# Minibinder substitutions against a gamma-glutamylcyclotransferase family protein

The target was a gamma-glutamylcyclotransferase family protein from Nematocera.

Target sequence: MATSSNLIRVFVYGTLKSGQPNHFLMQDVKNGMAKFIARAVTTEKFPLVVATRYNIPFLLNKPGTGNYINGEIYEVDQQMFEVLDKLEDYPTWYDREILEMSTTDQKISCWIYMLKNYPEKLLKLPMLTSYESSVDKPYLESYYDYCSMETMNEDLKNF

Starting binder: MTDEEMLEELFRKYPIPPRVRRRLLNVVKKFGLITEVMLKHVLERAGLPFTPEQIEEIGDELFN

Co-folded model of the target and the binder:
């Protein structure tokens, strides 16, 4: 029987969810370990919008606005958590907080990535309860071509 | 051998277009590494005339 004090709970709501474009990063044993725990929903409302020419989902740190957000809880090791931080460009782009998520049976505290600084016009976009990449608005992985935060910021301002 | 050096050997051996070469190198820059899974992911989605078997062979050669 093994216990681990290094396991970290993360709530994912976007491209890291099962069946979504970046989930493969969590399945890659060379990145570390990730174990699915449960489907869950945020206990507060947040704006979840899709923006830029790359159709990127953004969860905006504006509690009380938008919807309760559907997602998935994973338990990850330190190595995987560092990969997720790099994917999200934490802390220079996304920030993260510990918040409670509701599952069928209980509430679980999880890290969640949110955008704290964003153009107010994002609040005029359709606000989702659940994100999925679609044929009509496909997530575009060309963001690997970005050289800097300035390019992503400019795209966000000009969407 | 660094991940960048491994990618340069890939580029020497296979006709990888400049856009895809840049994308692969940017994976190393963003994550500090490139895994076999990440490499195959990029190649599979790049629209290159590689079969799944050829992509597996590339991954095996570079990482095994």
């Amino acid at each position: 029987m093994a216990t681990s004090s290094n396991l970290i709970r993360v709530f994912v709501y976007g491209t890291l969810k099962s069946g979504q474009p970046n989930h493969f990063l969590m399945q890659d044993v060379k990145n570390g370990m990730a174990k699915f725990i449960a489907r869950a929903v945020t206990t507060e409302k947040f704006p979840l919008v899709v923006a830029t020419r790359y159709n990127i989902p953004f969860l905006l740190n504006k509690p009380g606005t938008g919807n309760y957000i559907n997602g998935e809880i994973y338990e990850v090791d330190q190595q995987m958590f560092e990969v997720l931080d790099k994917l999200e460009d934490y802390p220079t782009w996304y920030d993260r907080e510990i918040l409670e998520m509701s599952t069928t049976d209980q509430k679980i505290s999880c890290w969640i990535y949110m955008l704290k600084n964003y153009p107010e016009k994002l609040l005029k976009l359709p606000m989702l309860t659940s994100y999925e990449s679609s044929v009509d608005k496909p997530y575009l992985e060309s963001y690997y071509d970005y050289c800097s935060m300035e390019t992503m910021n400019e795209d966000l301002k000009n969407f | 051998m660094t991940d960048e050096e491994m990618l340069e050997e890939l580029f020497r051996k296979y006709p990888i277009p400049p856009r895809v070469r840049r994308r692969l190198l940017n994976v190393v820059k963003k994550f500090g590494l490139i895994t076999e899974v990440m490499l195959k992911h990029v190649l599979e989605r790049a629209g290159l005339p590689f079969t799944p078997e050829q992509i597996e062979e590339i991954g095996d050669e570079l990482f095994n």

All structures and binding changes here were computed from predicted interfaces, and none was measured.

## Trial 1: R to Q at position 21, V to I at position 37

Predicted binding verdict for these two substitutions: about steady. Position 21, in the binder's second helix, made no lasting target contact as either R or Q. In the third helix, I37 rested against target D28 as V37 had, so the extra carbon found no new partner. The starting design remained the incumbent.

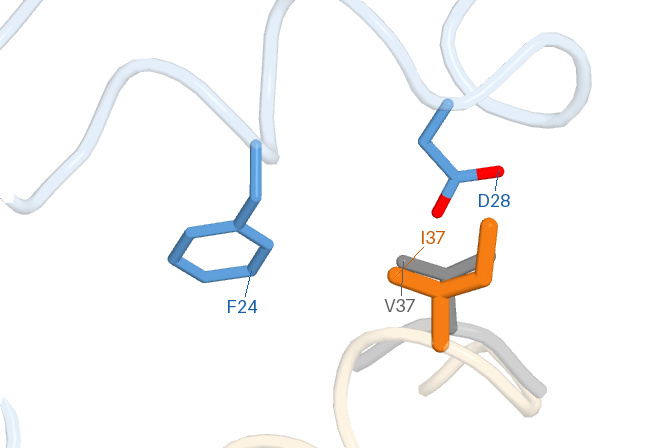
V to I at position 37 beside target F24 and D28, with the old side chain gray, the new one orange and target residues blue. In every panel, a dashed line is a polar contact in that particular model; the discussion ignores those that don't recur across predictions.

## Trial 2: R to S at position 23, H to Y at position 41

With these substitutions engineered in, the target was predicted to find the binder a far looser partner. The variant had no reliable pose and was dropped. R23, in the second helix, had lain against target Y144 and formed a salt bridge with D145. H41, in the third, had touched target F24 and hydrogen-bonded to E141. Serine lacks arginine's reach and charge, and tyrosine is bulkier than histidine, so either could have been responsible.

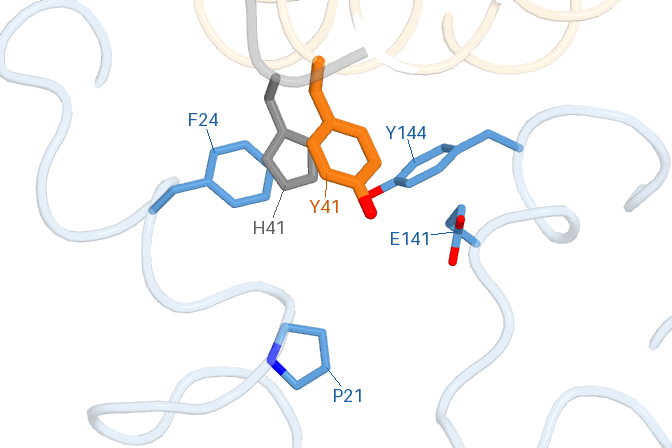
H to Y at position 41 with target P21, F24, E141 and Y144.

## Trial 3: R to N at position 23, F to Y at position 31, T to Q at position 35

When these went into the binder, predicted affinity fell sharply. No dependable pose emerged, and the incumbent stayed. F31, in the second helix, had nestled against target V83, K86 and L87, a largely nonpolar patch where a hydroxyl might be costly to bury. However, the variant also gave up the charge of R23 and altered loop residue T35, which had hydrogen-bonded to target D28.

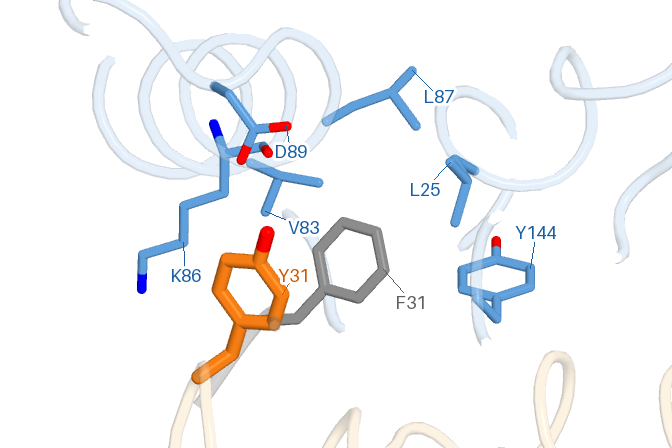
F to Y at position 31, overlaid on the incumbent's pose, with target L25, V83, K86, L87, D89 and Y144.

## Trial 4: T to Q at position 35, R to Y at position 45

Predicted binding verdict for this pair: much worsened. The variant could not be placed with confidence and was discarded. T35 had fitted against target D28 and K30, and the longer glutamine may have been unable to keep the hydrogen bond to D28. Tyrosine could not replace the salt bridge from R45, in the third helix, to target E141.

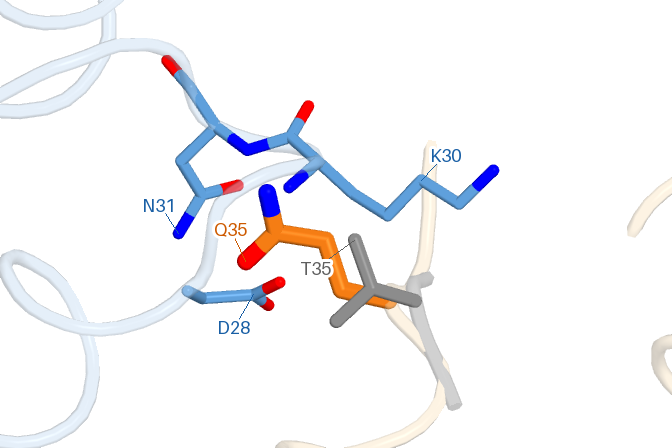
T to Q at position 35, overlaid on the incumbent's pose, with target D28, K30 and N31.

## Trial 5: N to Y at position 26

With this substitution, the target was expected to find the binder an essentially unchanged partner. N26, in the second helix, had hydrogen-bonded to the backbone of target Y144, whereas Y26 packed against that residue. The new packing apparently made up for the lost bond without exceeding it, and the incumbent stood.

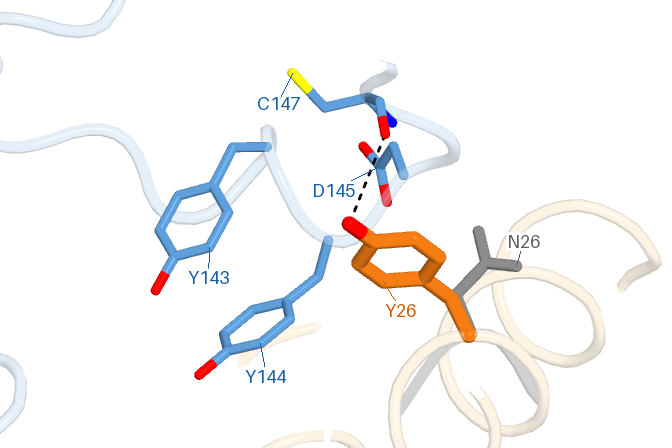
N to Y at position 26 with target Y143, Y144, D145 and C147.

## Trial 6: R to Y at position 23, F to N at position 31

When both were put into the binder, modelled affinity dropped steeply. The pose was uncertain, and neither was kept. Tyrosine offered no positive charge to target D145, while the small, polar asparagine seemed a poor replacement for a ring against target V83 and L87. Their separate effects were unresolved.

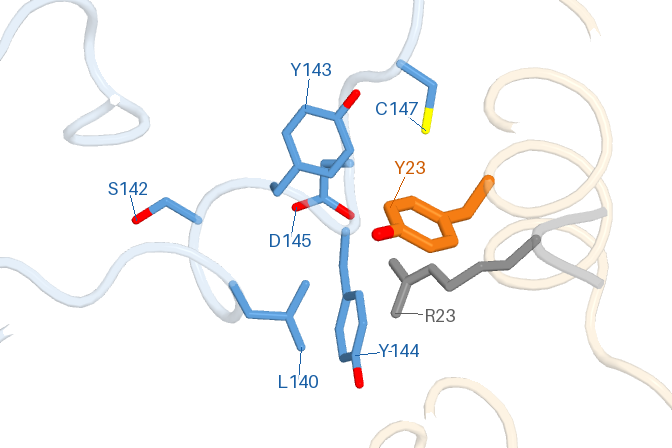
R to Y at position 23 with target L140, Y143, Y144 and D145.

## Trial 7: K to R at position 30, H to Y at position 41

Predicted binding verdict for these substitutions: far worse. The variant lacked a trustworthy pose and was set aside. Binder K30, in the second helix, had hydrogen-bonded to the backbone of target K86, packed against L87 and Y143, and formed a salt bridge with D89. Arginine kept the charge but changed its shape. Y41 had now appeared in two poor variants, which cast suspicion on it without isolating it.

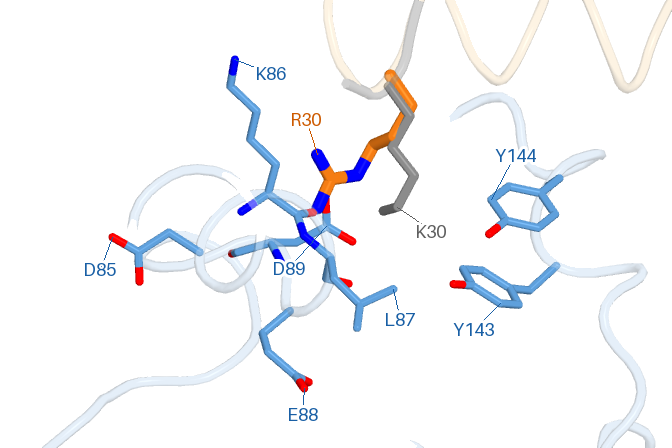
K to R at position 30, overlaid on the incumbent's pose, with target K86, L87, D89 and Y143.

## Trial 8: R to M at position 23, V to F at position 37, H to F at position 41

Given these three, the target was predicted to find the binder a much looser partner. No convincing pose was found, so the incumbent held. Methionine could not pair with target D145, F41 could not hydrogen-bond to target E141, and F37 needed more room than valine beside target D28. Added hydrophobic bulk probably suited these acidic surroundings poorly.

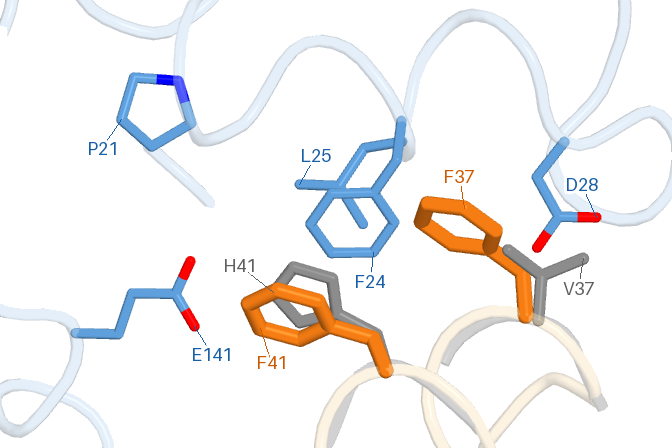
H to F at position 41 and V to F at position 37, overlaid on the incumbent's pose, with target F24, L25, D28 and E141.

## Trial 9: K to M at position 30, V to Q at position 37

With this pair in the binder, predicted affinity fell a long way. The variant had no secure pose and was not retained. Methionine resembles lysine's stem but lacks the amine that engaged target D89 and the K86 backbone. That loss was a plausible cause, although Q37 might also have disturbed the fit against target D28.

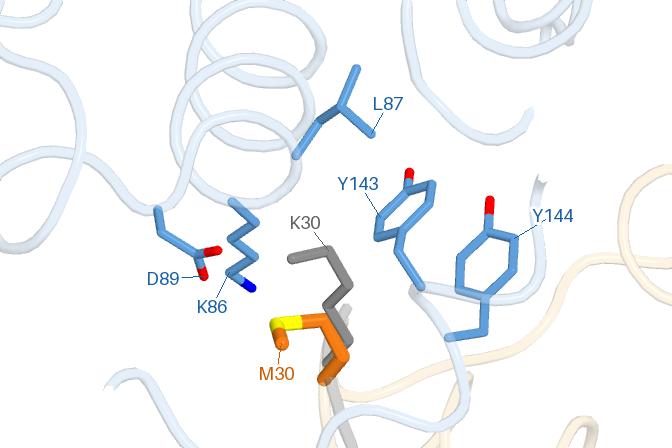
K to M at position 30, overlaid on the incumbent's pose, with target K86, L87, D89 and Y143.

## Trial 10: V to A at position 27, K to E at position 30, T to I at position 35

Computed binding verdict for the three together: greatly worsened. The pose was again unreliable, and the starting design stayed. E30 would have brought a negative charge toward target D89, and I35 had no hydroxyl for target D28. Alanine also shortened V27, a second-helix residue that had leaned on target Y144. Any of these could have contributed.

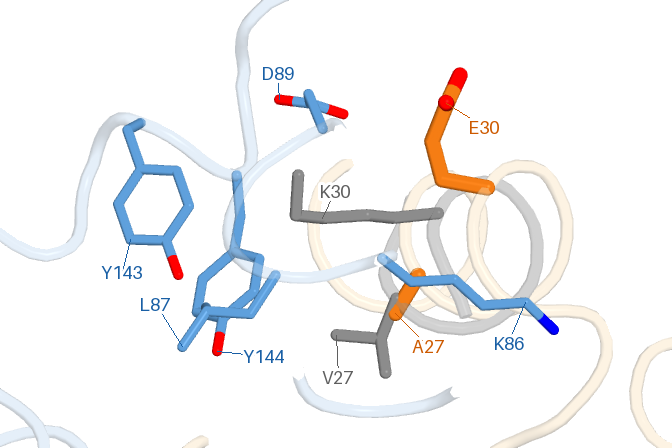
K to E at position 30 and V to A at position 27, overlaid on the incumbent's pose, with target K86, L87, D89, Y143 and Y144.

## Trial 11: R to Q at position 21, L to E at position 33

With these engineered in, the target was predicted to find the binder a tighter partner. Q21 still made no lasting target contact. In the binder's loop, L33 had grazed target N31, and E33 only brushed target K30. A charge attraction was conceivable, but such faint contacts did not explain the gain. Both substitutions entered the new incumbent.

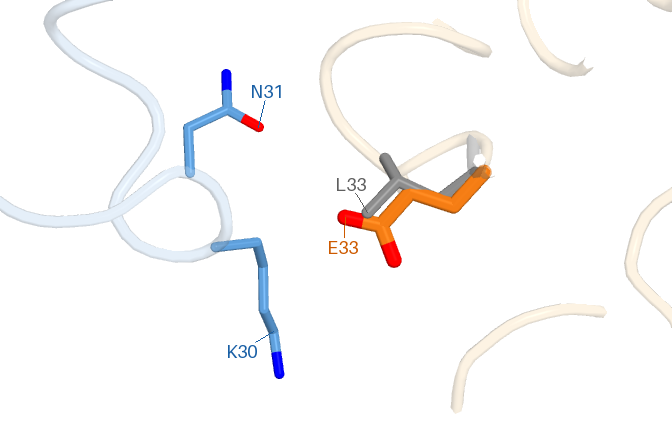
L to E at position 33 with target K30 and N31.

## Trial 12: E to Y at position 33

When this substitution went into the binder, predicted affinity rose. Y33 formed a hydrogen bond with target N31, replacing glutamate's glancing contact with target K30. Tyrosine's reach and hydroxyl probably suited this polar edge of the site. Binder V27 and V42 lost their packing against target Y144, yet the variant became the incumbent.

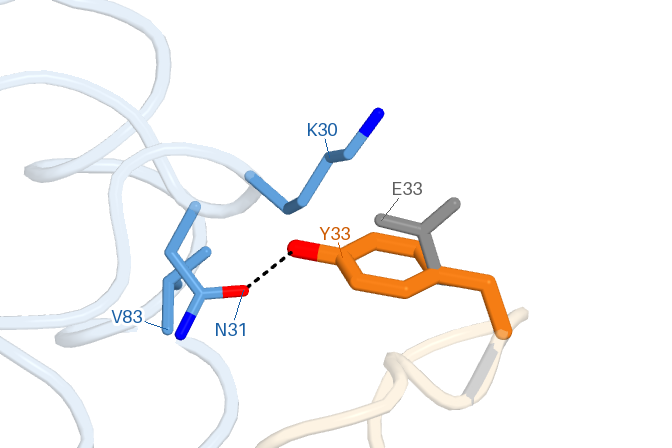
E to Y at position 33 with target K30, N31 and V83.

## Trial 13: N to W at position 26, F to W at position 31

Predicted binding verdict for the two tryptophans: far worse. W26 packed against target Y144, which N26 had only skimmed in the incumbent. W31 kept phenylalanine's contacts and also reached target L25. However, binder K30 lost a hydrogen bond to the backbone of target L87. The larger rings may have shifted the helix, so added contact did not mean a better fit. Neither was kept.

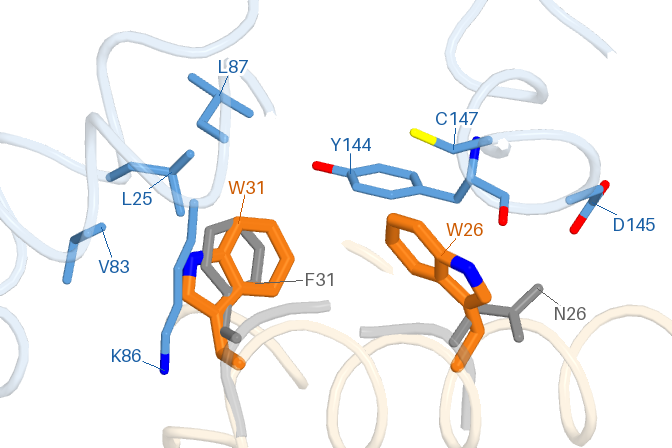
F to W at position 31 and N to W at position 26 with target L25, V83, K86, L87 and Y144.

## Trial 14: L to F at positions 24 and 25, E to R at position 44

With these three, the target was expected to find the binder a tighter partner. Positions 24 and 25, in the second helix, and 44, in the third, had no lasting target contact before or after. Nearby, binder N26 gained packing against target Y144 and Y146, and V27 regained Y144, while F31 stopped packing against target K86. The effect seemed indirect, perhaps through how the second helix sat. All three were carried into the new incumbent.

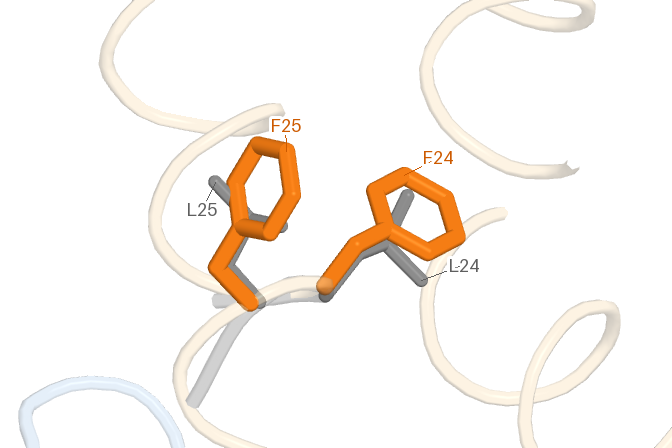
L to F at binder positions 24 and 25, with no target residue near enough to draw.

## Trial 15: V to R at position 27, H to R at position 41

When both arginines were introduced, modelled affinity fell heavily. R27 traded packing on target Y144 for a salt bridge with D145. R41 stayed against target F24, paired with E141 and bonded to the P21 backbone, but lacked the hydrogen bond that H41 had by then formed with Y144. Binder R23 and N26 also lost hold of Y144. The new salt bridges apparently could not compensate for releasing this tyrosine, and the incumbent remained.

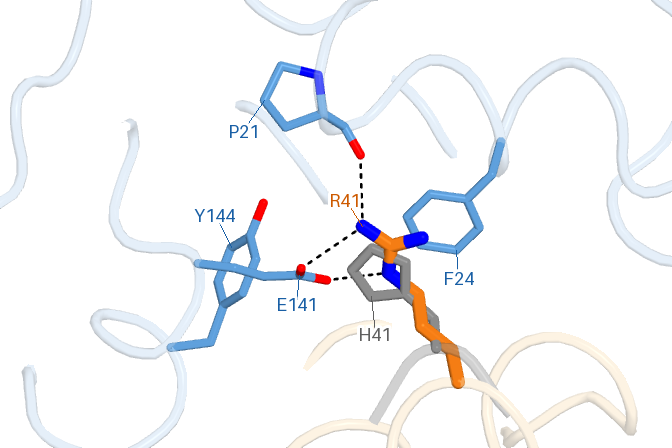
H to R at position 41 with target P21, F24, E141 and Y144.

## Trial 16: R to D at position 19, K to R at position 30, Y to R at position 33

Predicted binding verdict for this combination: worsened. Position 19, in the second helix, stayed clear of the target. R30 kept the hydrogen bonds to the target K86 and L87 backbone and reached M149, but lost the D89 salt bridge and some packing. R33 bonded to the backbone of target K30 instead of to N31, and binder K29 came off target Y146. The cost could not be assigned to one substitution, and none was retained.

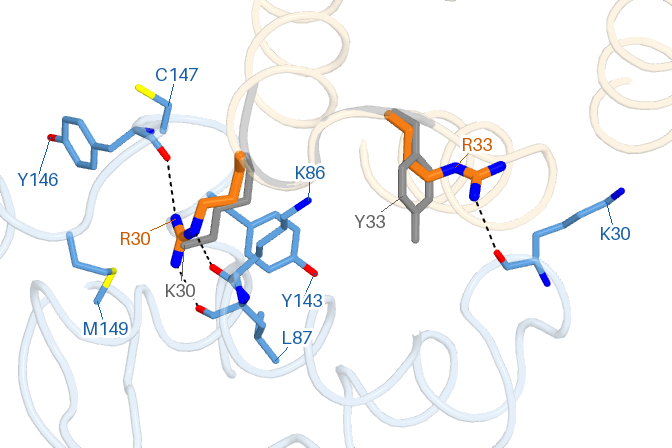
K to R at position 30 and Y to R at position 33 with target K30, K86, L87, Y143 and M149.

## Trial 17: K to R at position 30

With this substitution alone, the target was predicted to find the binder much the same partner. R30 preserved the backbone hydrogen bonds to target K86 and L87 and the packing on Y143, though not the D89 salt bridge. Binder N26 and K29 left target Y146, and K29 met C147 instead. The bridge thus seemed dispensable here. The losses in trials 7 and 16 more likely involved the accompanying substitutions, although trial 7 had a different background. The incumbent kept its lysine.

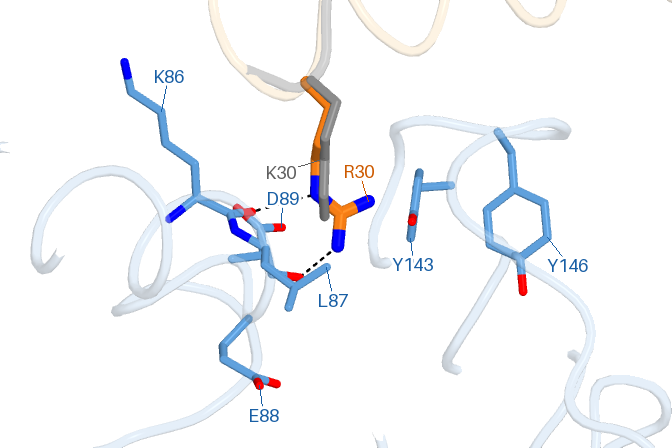
K to R at position 30 with target K86, L87, D89, Y143 and Y146.

## Trial 18: F to L at position 24

When leucine was put back into the binder, predicted affinity fell. Neither side chain had a lasting target contact. Still, binder N26 and K29 lost target Y146, and R45 lost a hydrogen bond to the target Y139 backbone, while F31 regained packing on K86. This reversal isolated binder F24 as useful, probably as a support for the interface helices, and the phenylalanine stayed.

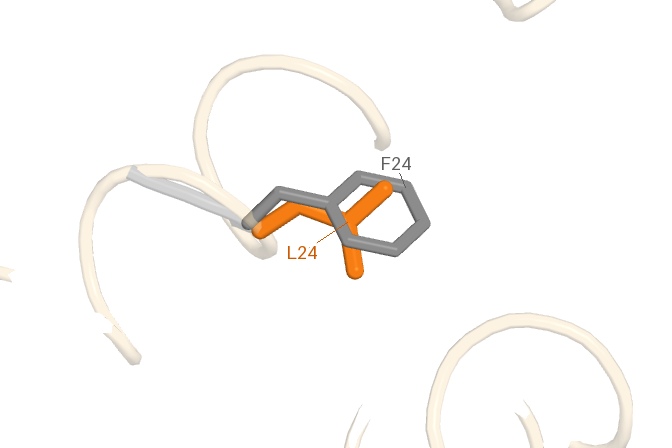
F to L at binder position 24, with no target residue near enough to draw.

## Final design and target preferences

The best design was the incumbent from trial 14, with a confidently modelled interface and far better predicted binding than the start. It carried R to Q at position 21, L to F at positions 24 and 25, L to Y at position 33, and E to R at position 44.

Final binder: MTDEEMLEELFRKYPIPPRVQRRFFNVVKKFGYITEVMLKHVLRRAGLPFTPEQIEEIGDELFN

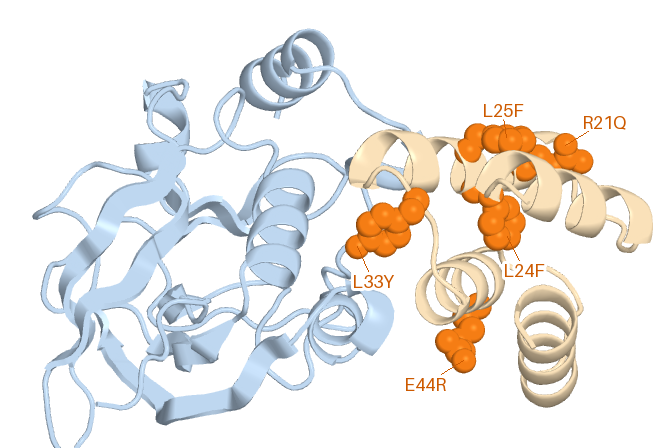
The whole final complex, with the target pale blue, the binder pale orange and side chains that differ from the start as orange spheres.

The predictions favored a binder that enclosed target Y144, using R23, N26, V27, H41 and V42. They also favored a long, positive side chain at position 30, lysine or arginine, bonding to the target K86 and L87 backbone. Beside it, F31 filled the nonpolar patch at target L25, V83 and L87, with M38 also covering L25. Polar partners completed the site: T35 for target D28, R45 for target E141 and Y33 for target N31. Away from the interface, phenylalanine was preferred to leucine at binder position 24.

The predictions tolerated tyrosine at position 26 and, alongside Q21, isoleucine at 37. They disfavored variants that removed the positive charge at 23, 30 or 45, replaced F31, T35 or H41, or traded contact with target Y144 for new salt bridges. Those warnings all came from combined substitutions, so they applied less certainly to any one position.